# Reading a Nanobody Interface on a DUF4288 Protein

One strand of this target carries an aspartate with a phenylalanine two positions further on: a negative charge beside a greasy ring. A binder that covers the spot has to satisfy both. The target is a DUF4288 domain-containing protein from Bacillaceae, and the binder is a nanobody. Every structure and every binding effect below is a computed estimate, not a measurement, and only experiments could confirm it.

Target sequence: MTIYLIQFEAIPHTDNPESEECVGAFVNCWVKSTNTKLALNKAKKYVNNQGWEVISIEDQFIASRDMYLGETEEDEELLESFDKAMREGISAFFYKYEEYEDLDENESDIIH

Starting nanobody: EVQLVESGGGLVQAGGSLRLSCVASGIRAILFYVAWYRQPPGNERDWVATIGFDRTRYADSVKGRFTVSRDNAKNTLYLQMNSLEPEDTATYYCWDRLRQIWGQGTLVTVSS

Predicted starting complex, target first:
Amino acid sequence: MTIYLIQFEAIPHTDNPESEECVGAFVNCWVKSTNTKLALNKAKKYVNNQGWEVISIEDQFIASRDMYLGETEEDEELLESFDKAMREGISAFFYKYEEYEDLDENESDIIH
Amino acid sequence: EVQLVESGGGLVQAGGSLRLSCVASGIRAILFYVAWYRQPPGNERDWVATIGFDRTRYADSVKGRFTVSRDNAKNTLYLQMNSLEPEDTATYYCWDRLRQIWGQGTLVTVSS
């Protein structure tokens, strides 16, 4: 069994409460599987069951535990994500985003 | 096939500012866990800052002067460096934690 890291872009289903606070997310899925095709199908199903629609596959590659060894808090978080996938079959993290209005040009708070 | 490219380095006087960029090229890969490192002339690489899932961390020597940020629309990470000192002179590298790949580096020289 191999851990695959699969990265998606996804949007929340209309009835997902997250649709009120974000317009999409980038998702990291660590997936325990025997091959890439099965890993991708398992990850898509998981993300959909969490109330999100996958709109694109951004990347996928094999992950190994030694890639995440280290002493920082970030290293510990990544290792736990990997280890959770090994124990439970899948682990996912959603990096959510909202629409962003660019105010960099010294635009006032004046509406129009 | 993902490559990281740093840019924005150059010569600056002490007290000045620079903004470094790190982009992923080749495919549209989202950079979730990225660290900035620097290698002063004749020395080893030192950790500078990390941007991860839910936090940003800084080395004590740059805290309050450097800021890490991400522009998801451009798939670009930034290192804003303010109040530069001669000891900040180094080649700066970005490192993608999840893929374990390094950029080629960008040289920053701070003159007194």
């Amino acid at each position: 069994m191999t851990i695959y890291l699969i990265q998606f872009e996804a949007i929340p289903h209309t009835d997902n409460p997250e649709s009120e606070e974000c317009v999409g997310a980038f998702v990291n899925c660590w997936v325990k599987s025997t091959n890439t095709k099965l890993a991708l199908n398992k990850a898509k199903k998981y993300v959909n069951n969490q109330g999100w629609e996958v709109i694109s596959i951004e990347d996928q590659f094999i992950a190994s535990r030694d890639m995440y060894l280290g002493e920082t808090e970030e290293d510990e978080e990544l290792l736990e994500s990997f280890d959770k996938a090994m124990r439970e079959g899948i682990s996912a993290f959603f990096y959510k985003y909202e629409e962003y209005e660019d105010l960099d040009e010294n635009e006032s708070d004046i509406i129009h | 096939e993902v490559q990281l490219v740093e840019s924005g380095g150059g010569l600056v006087q002490a007290g000045g500012s620079l903004r470094l960029s790190c982009v992923a090229s080749g495919i549209r890969a989202i950079l979730f866990y990225v660290a900035w490192y620097r290698q002063p002339p004749g020395n080893e690489r030192d950790w500078v800052a990390t941007i991860g899932f839910d936090r940003t961390r800084y080395a004590d020597s740059v805290k309050g002067r450097f800021t890490v940020s991400r522009d998801n629309a451009k798939n670009t990470l930034y290192l804003q460096m303010n109040s530069l000192e001669p000891e900040d002179t180094a080649t700066y590298y970005c490192w993608d934690r999840l893929r374990q790949i390094w950029g080629q580096g960008t040289l920053v020289t701070v003159s007194s």

Residues are numbered sequentially along each chain. The aspartate is D59 and its neighbor is F61. In the starting model, the binder's R99 forms a salt bridge with D59 and lies against F61. Around them, the binder's L98 and F53 cover hydrophobic target residues, while R55, R57 and R97 face target acids.

## 1. F53V/L98V

What happens when two hydrophobic side chains are trimmed together? F53, in CDR2, packs on the target's F93, and L98, in CDR3, packs on L5 and L78. Both become valine.

Computed binding goes down sharply, so the starting nanobody remains the best design so far. The model finds no dependable placement for either valine. Valine is smaller than both residues it replaces, so lost packing is a likely reason, but the pair can't say which mutation matters more.

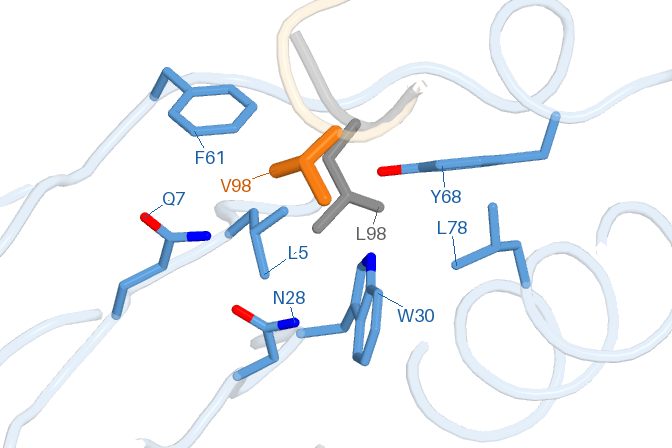
Close-up of L98V near target residues L5, W30 and L78 (blue), with the old leucine in gray and the new valine in orange. In every panel, a dashed line is a polar contact in that particular model; the text counts only contacts that most of the models share.

## 2. F32Y

Can a ring in CDR1 take on a hydroxyl? F32 packs on the target's Q7, F26, N28 and Y95, and tyrosine keeps the ring while adding a polar group.

Predicted affinity falls clearly, and F32 stays. No trustworthy pose emerges for the tyrosine, so its contacts are unknown. Perhaps the added polarity suits this partly aromatic patch poorly.

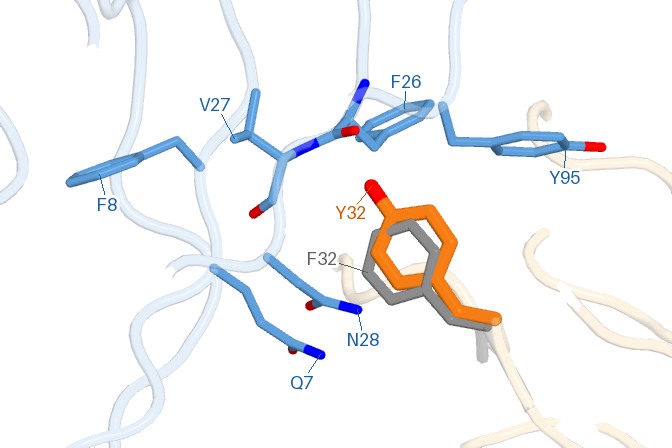
Close-up of F32Y near target residues Q7, F26, N28 and Y95.

## 3. Q100N

What if a CDR3 amide side chain is made shorter? Q100 packs on the target's M67 and hydrogen-bonds to its backbone. Asparagine has the same chemistry on a shorter stem.

This mutation is predicted to stabilize the complex by a large margin, and N100 is carried forward. N100 still packs on M67 but loses the hydrogen bond. The pose shifts: L98 now packs on W30 and its backbone bonds to Y68, while R97 and L98 both leave L78. The smaller side chain may let the loop settle differently, though the contacts alone don't explain so large a gain.

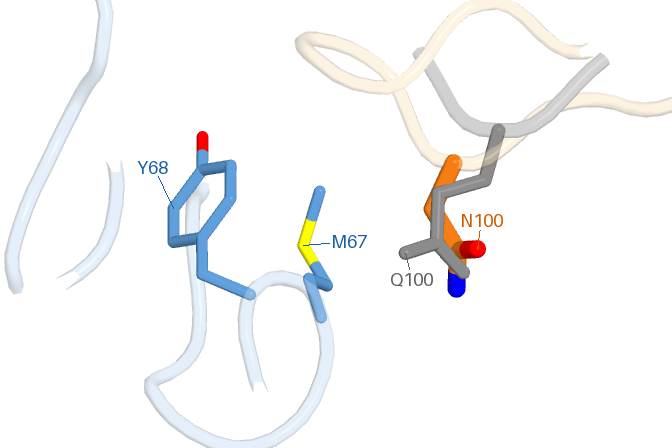
Close-up of Q100N near target residues M67 and Y68.

## 4. I51E/R99E

How does the site respond to two new negative charges? I51, in CDR2, has no steady target contact. R99 holds the salt bridge to D59 and packs on F61. Both become glutamate.

Computed binding drops steeply, and the best design so far keeps I51 and R99. Neither glutamate is placed reliably. At position 99, an acid would face the acidic D59, so repulsion probably contributes, but the share owed to I51E remains unknown.

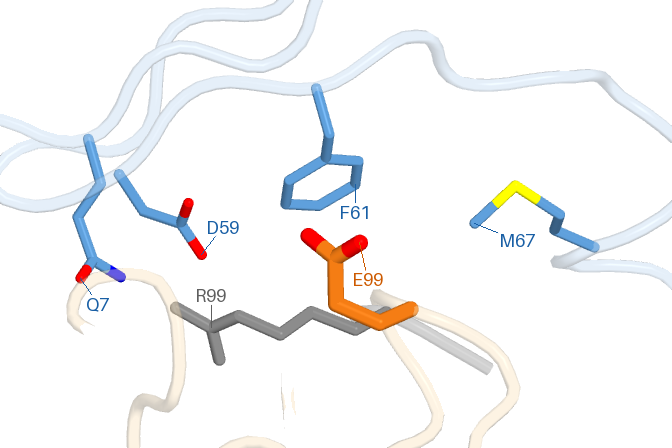
Close-up of R99E near target residues Q7, D59, F61 and M67.

## 5. R57K/R97M

Does it matter which basic residue faces the target's acids, or whether one is there at all? R57, in CDR2, forms salt bridges with E73 and E74. R97, in CDR3, pairs with D75 and hydrogen-bonds to the backbone of M67. The first becomes lysine, the second methionine.

The pair is predicted to destabilize the complex severely, and both arginines stay. The model offers no firm position for either newcomer. Lysine keeps the positive charge and methionine doesn't, so the loss at 97 is the more obvious suspect, but the two were never separated.

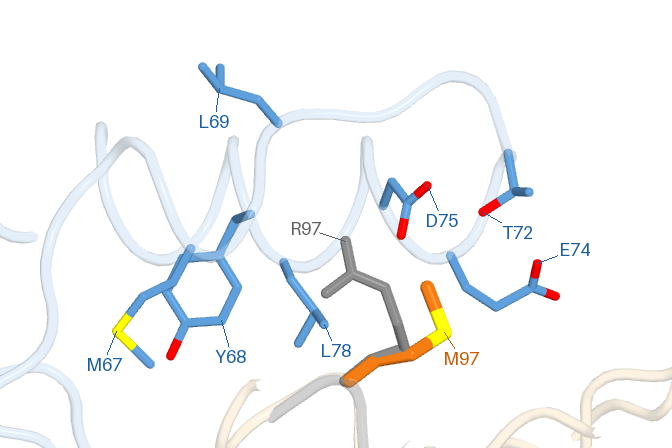
Close-up of R97M near target residues M67, Y68, D75 and L78.

## 6. F53V/L98M

Could a longer, more flexible side chain stand in for L98 while F53 becomes valine? In the best design so far, F53 packs on F93 and Y95. L98 packs on L5, N28 and W30, with a backbone hydrogen bond to Y68.

Predicted affinity falls a long way, and neither mutation is kept. V53 still packs on F93 and Y95, but M98 reaches only L5 and Y68. The pose shifts, and R97 loses its bond to the M67 backbone. Methionine seems to fill this pocket less well than leucine, though V53 may share the blame.

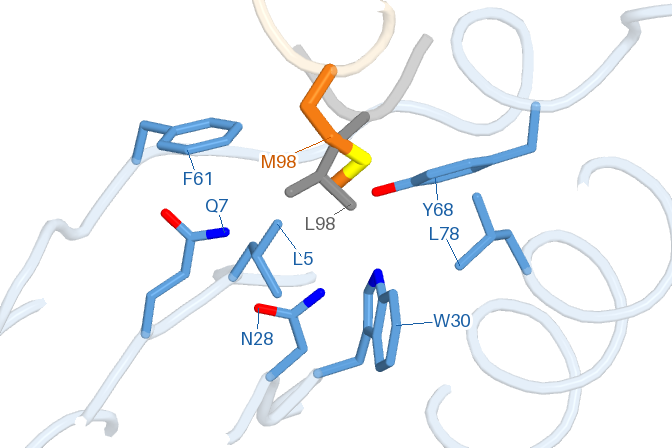
Close-up of L98M near target residues L5, N28, W30 and Y68.

## 7. L98S

What does position 98 do with a small polar side chain? Serine replaces the leucine, and this time nothing else changes.

Down goes computed binding, again by a large margin, so L98 remains. The serine has no dependable pose. It is too small and too polar to replace leucine's packing on L5 and W30, which is the likely reason.

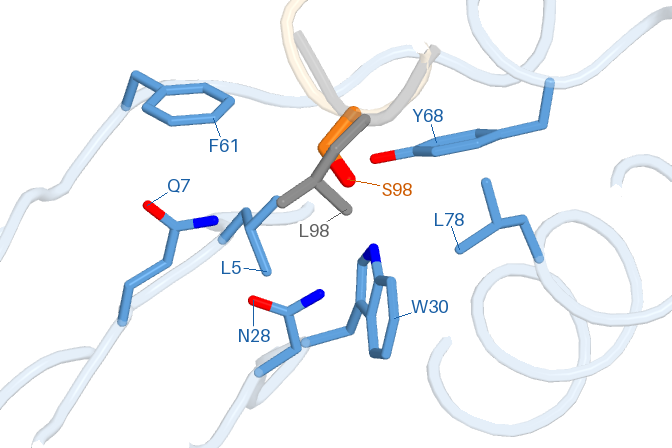
Close-up of L98S near target residues L5, N28, W30 and Y68.

## 8. G52A

Is there room for one more methyl group in CDR2? G52 sits only loosely near the target's E74, and alanine is the smallest step up.

The change is predicted to destabilize the complex, clearly but less drastically than the serine did, and G52 stays. A52 does pack on E74, yet the pose shifts. An added contact isn't always a gain: the extra bulk may push the loop out of place.

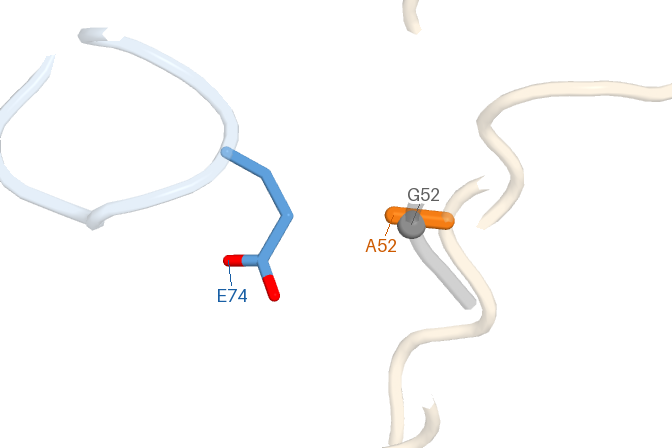
Close-up of G52A near target residue E74.

## 9. R28N

What if a long, charged CDR1 side chain gives way to a short, neutral one? R28 has only a marginal contact with the target's E58.

Predicted affinity rises strongly, and N28 joins N100 in the best design so far. N28 packs on F26. As the pose shifts, I30 reaches Y95, and L31 packs on Q7 and bonds to it through its backbone. In exchange, F32 leaves F26 and Y95, and T50 leaves E74. A smaller, uncharged residue plausibly sits more easily beside F26.

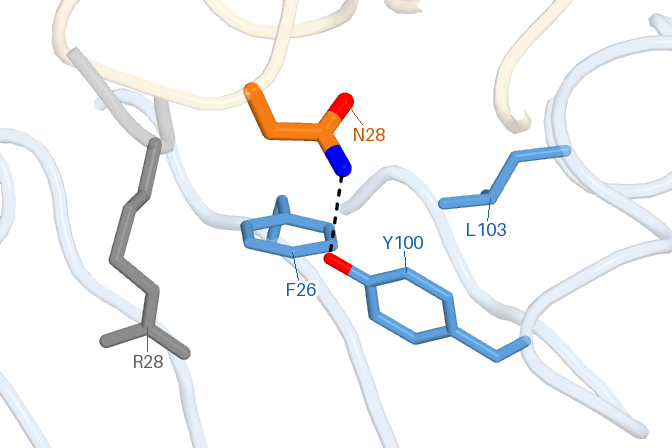
Close-up of R28N near target residues F26, Y100 and L103, with the old binder laid onto the new pose.

## 10. T50H

Can CDR2 accept a larger, ring-bearing side chain at position 50? T50 makes a hydrogen bond to the target's E71, and histidine replaces it.

Computed binding declines heavily, and T50 stays. H50 packs on E74 instead, but the pose moves: N28 loses F26, I30 loses Y95, and Y33 loses its hydrogen bond to E77. Histidine's greater size is a reasonable explanation.

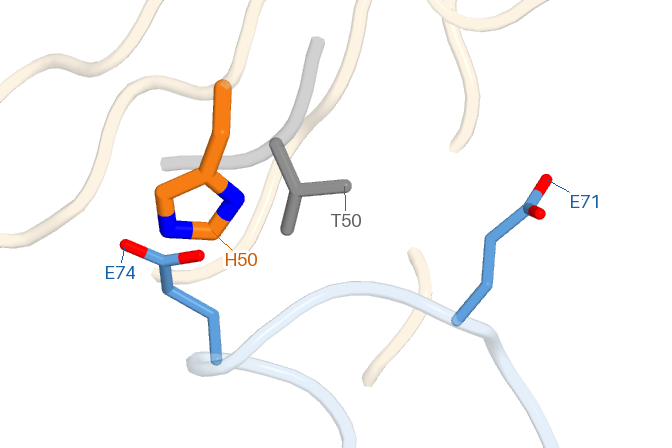
Close-up of T50H near target residues E71 and E74.

## 11. L31G

How much does one CDR1 leucine contribute? L31 packs on Q7, F26 and E58, and its backbone bonds to Q7. Glycine removes the side chain altogether.

The result is a large predicted loss of affinity, and L31 is retained. G31 has no steady target contact. N28 picks up a hydrogen bond to E58 and F32 returns to F26, but I30 lets go of F26 and Y95. Losing the leucine's hydrophobic surface probably outweighs those gains.

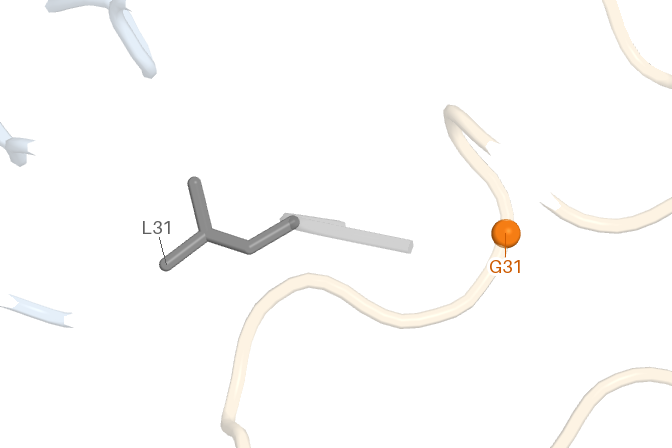
Close-up of L31G, with the old binder laid onto the new pose and no target residue near enough to be drawn.

## 12. L31G/R57G

And if the same glycine comes with a second one in CDR2? R57 now forms salt bridges with D75 and E77 and also packs on D75.

The double mutation is predicted to destabilize the complex greatly, so L31 and R57 both stay. Neither glycine holds a steady contact, and F53 loses its backbone bond to E77. R57G removes a positive charge facing acids, which should hurt, but L31G is already very costly alone, so the effect of R57G can't be read separately.

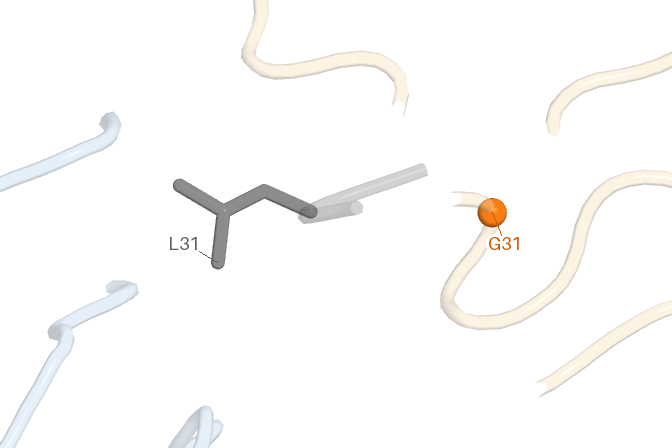
Close-up of L31G in the double mutant, with the old binder laid onto the new pose and no target residue near enough to be drawn.

## 13. F53A

What does F53 contribute when it is tested alone? It packs on W30, E77, L78, F93 and Y95, and its backbone bonds to E77. Alanine keeps only a stub.

Predicted affinity falls far, and F53 stays. A53 touches only F93. Y33 and T50 gain packing on E74, but L31 loses its backbone bond to Q7. The missing aromatic ring is the likeliest cause.

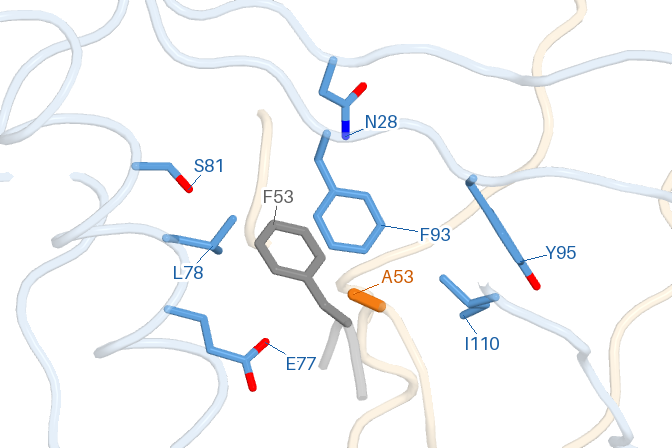
Close-up of F53A near target residues E77, L78, F93 and Y95.

## 14. L98H

Would a ring at position 98 do what leucine does? L98 now packs on L5, F61, Y68 and L78, and histidine takes its place.

Computed binding goes down by a wide margin, so leucine holds its position. The model can't place H98 with any certainty. Histidine is more polar than leucine, which probably suits this largely hydrophobic pocket badly.

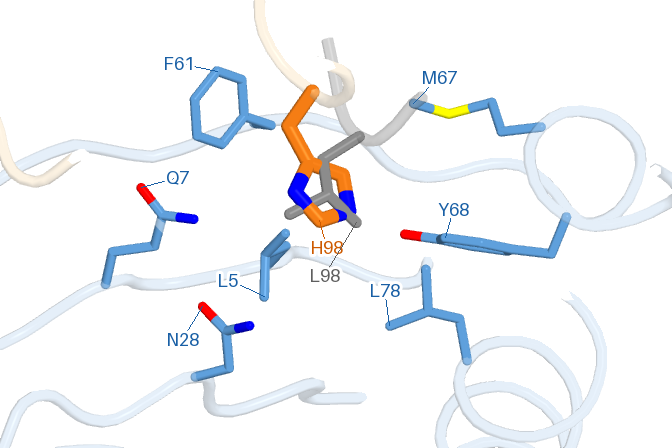
Close-up of L98H near target residues L5, F61, Y68 and L78.

## 15. N28P/D54E

What if CDR1 gains a rigid residue while a CDR2 acid grows slightly longer? N28 packs on F26. D54 lies close to the target's E77, a like charge. They become proline and glutamate.

Computed binding goes up, a clear gain though a smaller one than the two before it, and both mutations are carried forward. P28 keeps its packing on F26. E54 packs on F93, and its backbone bonds to E77. Y33 gains contact with D75, while R57 gives up its packing there. The longer acid may find a better place beside F93, but the pair doesn't show which mutation helps.

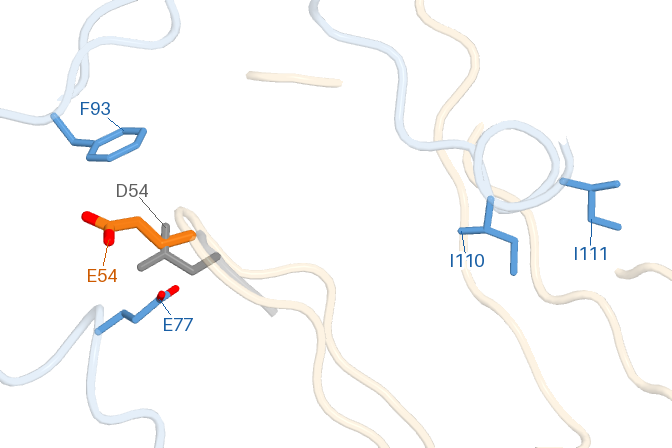
Close-up of D54E near target residues E77 and F93.

## 16. P28K

Does position 28 welcome a positive charge, with E58 nearby? P28 packs on F26, and lysine replaces it.

The mutation is predicted to destabilize the complex strongly, and P28 stays. K28 comes only marginally near E58 and leaves F26. The pose shifts, L31 loses Q7, and E54 ends up near the like-charged E77. A flexible, charged chain seems a poor substitute for compact packing on F26.

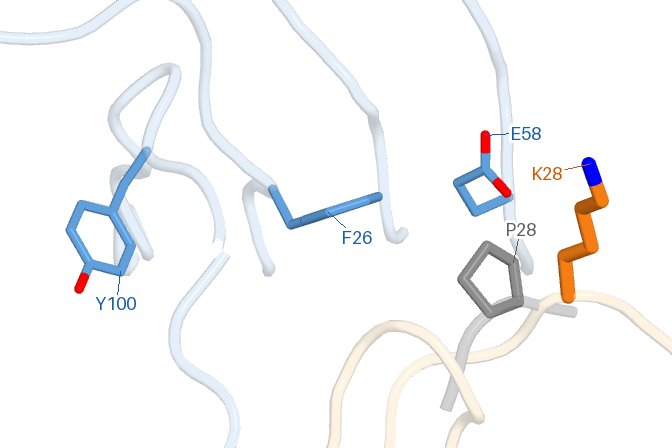
Close-up of P28K near target residues F26, E58 and Y100.

## 17. R99F

Could an aromatic ring replace the arginine that faces D59? R99 hydrogen-bonds to Q7, forms the salt bridge with D59 and packs on F61. Phenylalanine might suit F61, but it has no charge.

Predicted affinity collapses, and R99 stays. F99 has no reliable pose. The lost charge pairing with D59 is the probable reason.

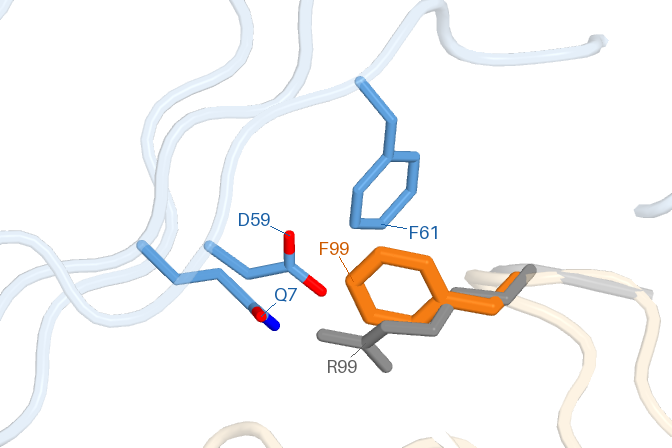
Close-up of R99F near target residues Q7, D59 and F61.

The best design overall is therefore the one from round 15, which carries R28P, D54E and Q100N relative to the start. Its computed binding is far better than the starting nanobody's, though whether it binds in reality is unknown.

Final nanobody: EVQLVESGGGLVQAGGSLRLSCVASGIPAILFYVAWYRQPPGNERDWVATIGFERTRYADSVKGRFTVSRDNAKNTLYLQMNSLEPEDTATYYCWDRLRNIWGQGTLVTVSS

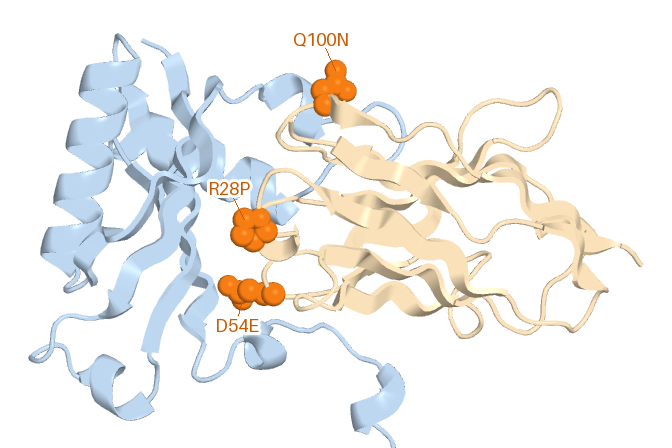
The whole final complex, with the target in pale blue, the binder in pale orange and the side chains that differ from the start shown as orange spheres.

## What this target wants from a binder

The predictions favor a hydrophobic core ringed by positive charge. Position 98 wants leucine: serine and histidine each fail alone, and valine and methionine fail alongside F53V. Position 53 wants phenylalanine, since alanine alone is costly, and position 31 wants leucine over glycine. At 32, phenylalanine is favored over tyrosine.

Position 99 wants arginine, which answers both D59 and F61; phenylalanine fails alone, and glutamate fails in a pair. Arginine also looks suited to 57 and 97, where acids such as E73 and D75 lie close by, but those positions were only ever changed in combinations.

Small differences matter too. Asparagine beats glutamine at 100, threonine beats histidine at 50, and glycine beats alanine at 52. Position 28 favors a compact, uncharged residue beside F26: asparagine improves on arginine, and proline is far better than lysine. Whether proline improves on asparagine is unresolved, because it arrived with D54E.

What the predictions advise against is shrinking or polarizing the hydrophobic contacts, removing the positive charge that faces D59, and adding bulk to the tight parts of CDR2.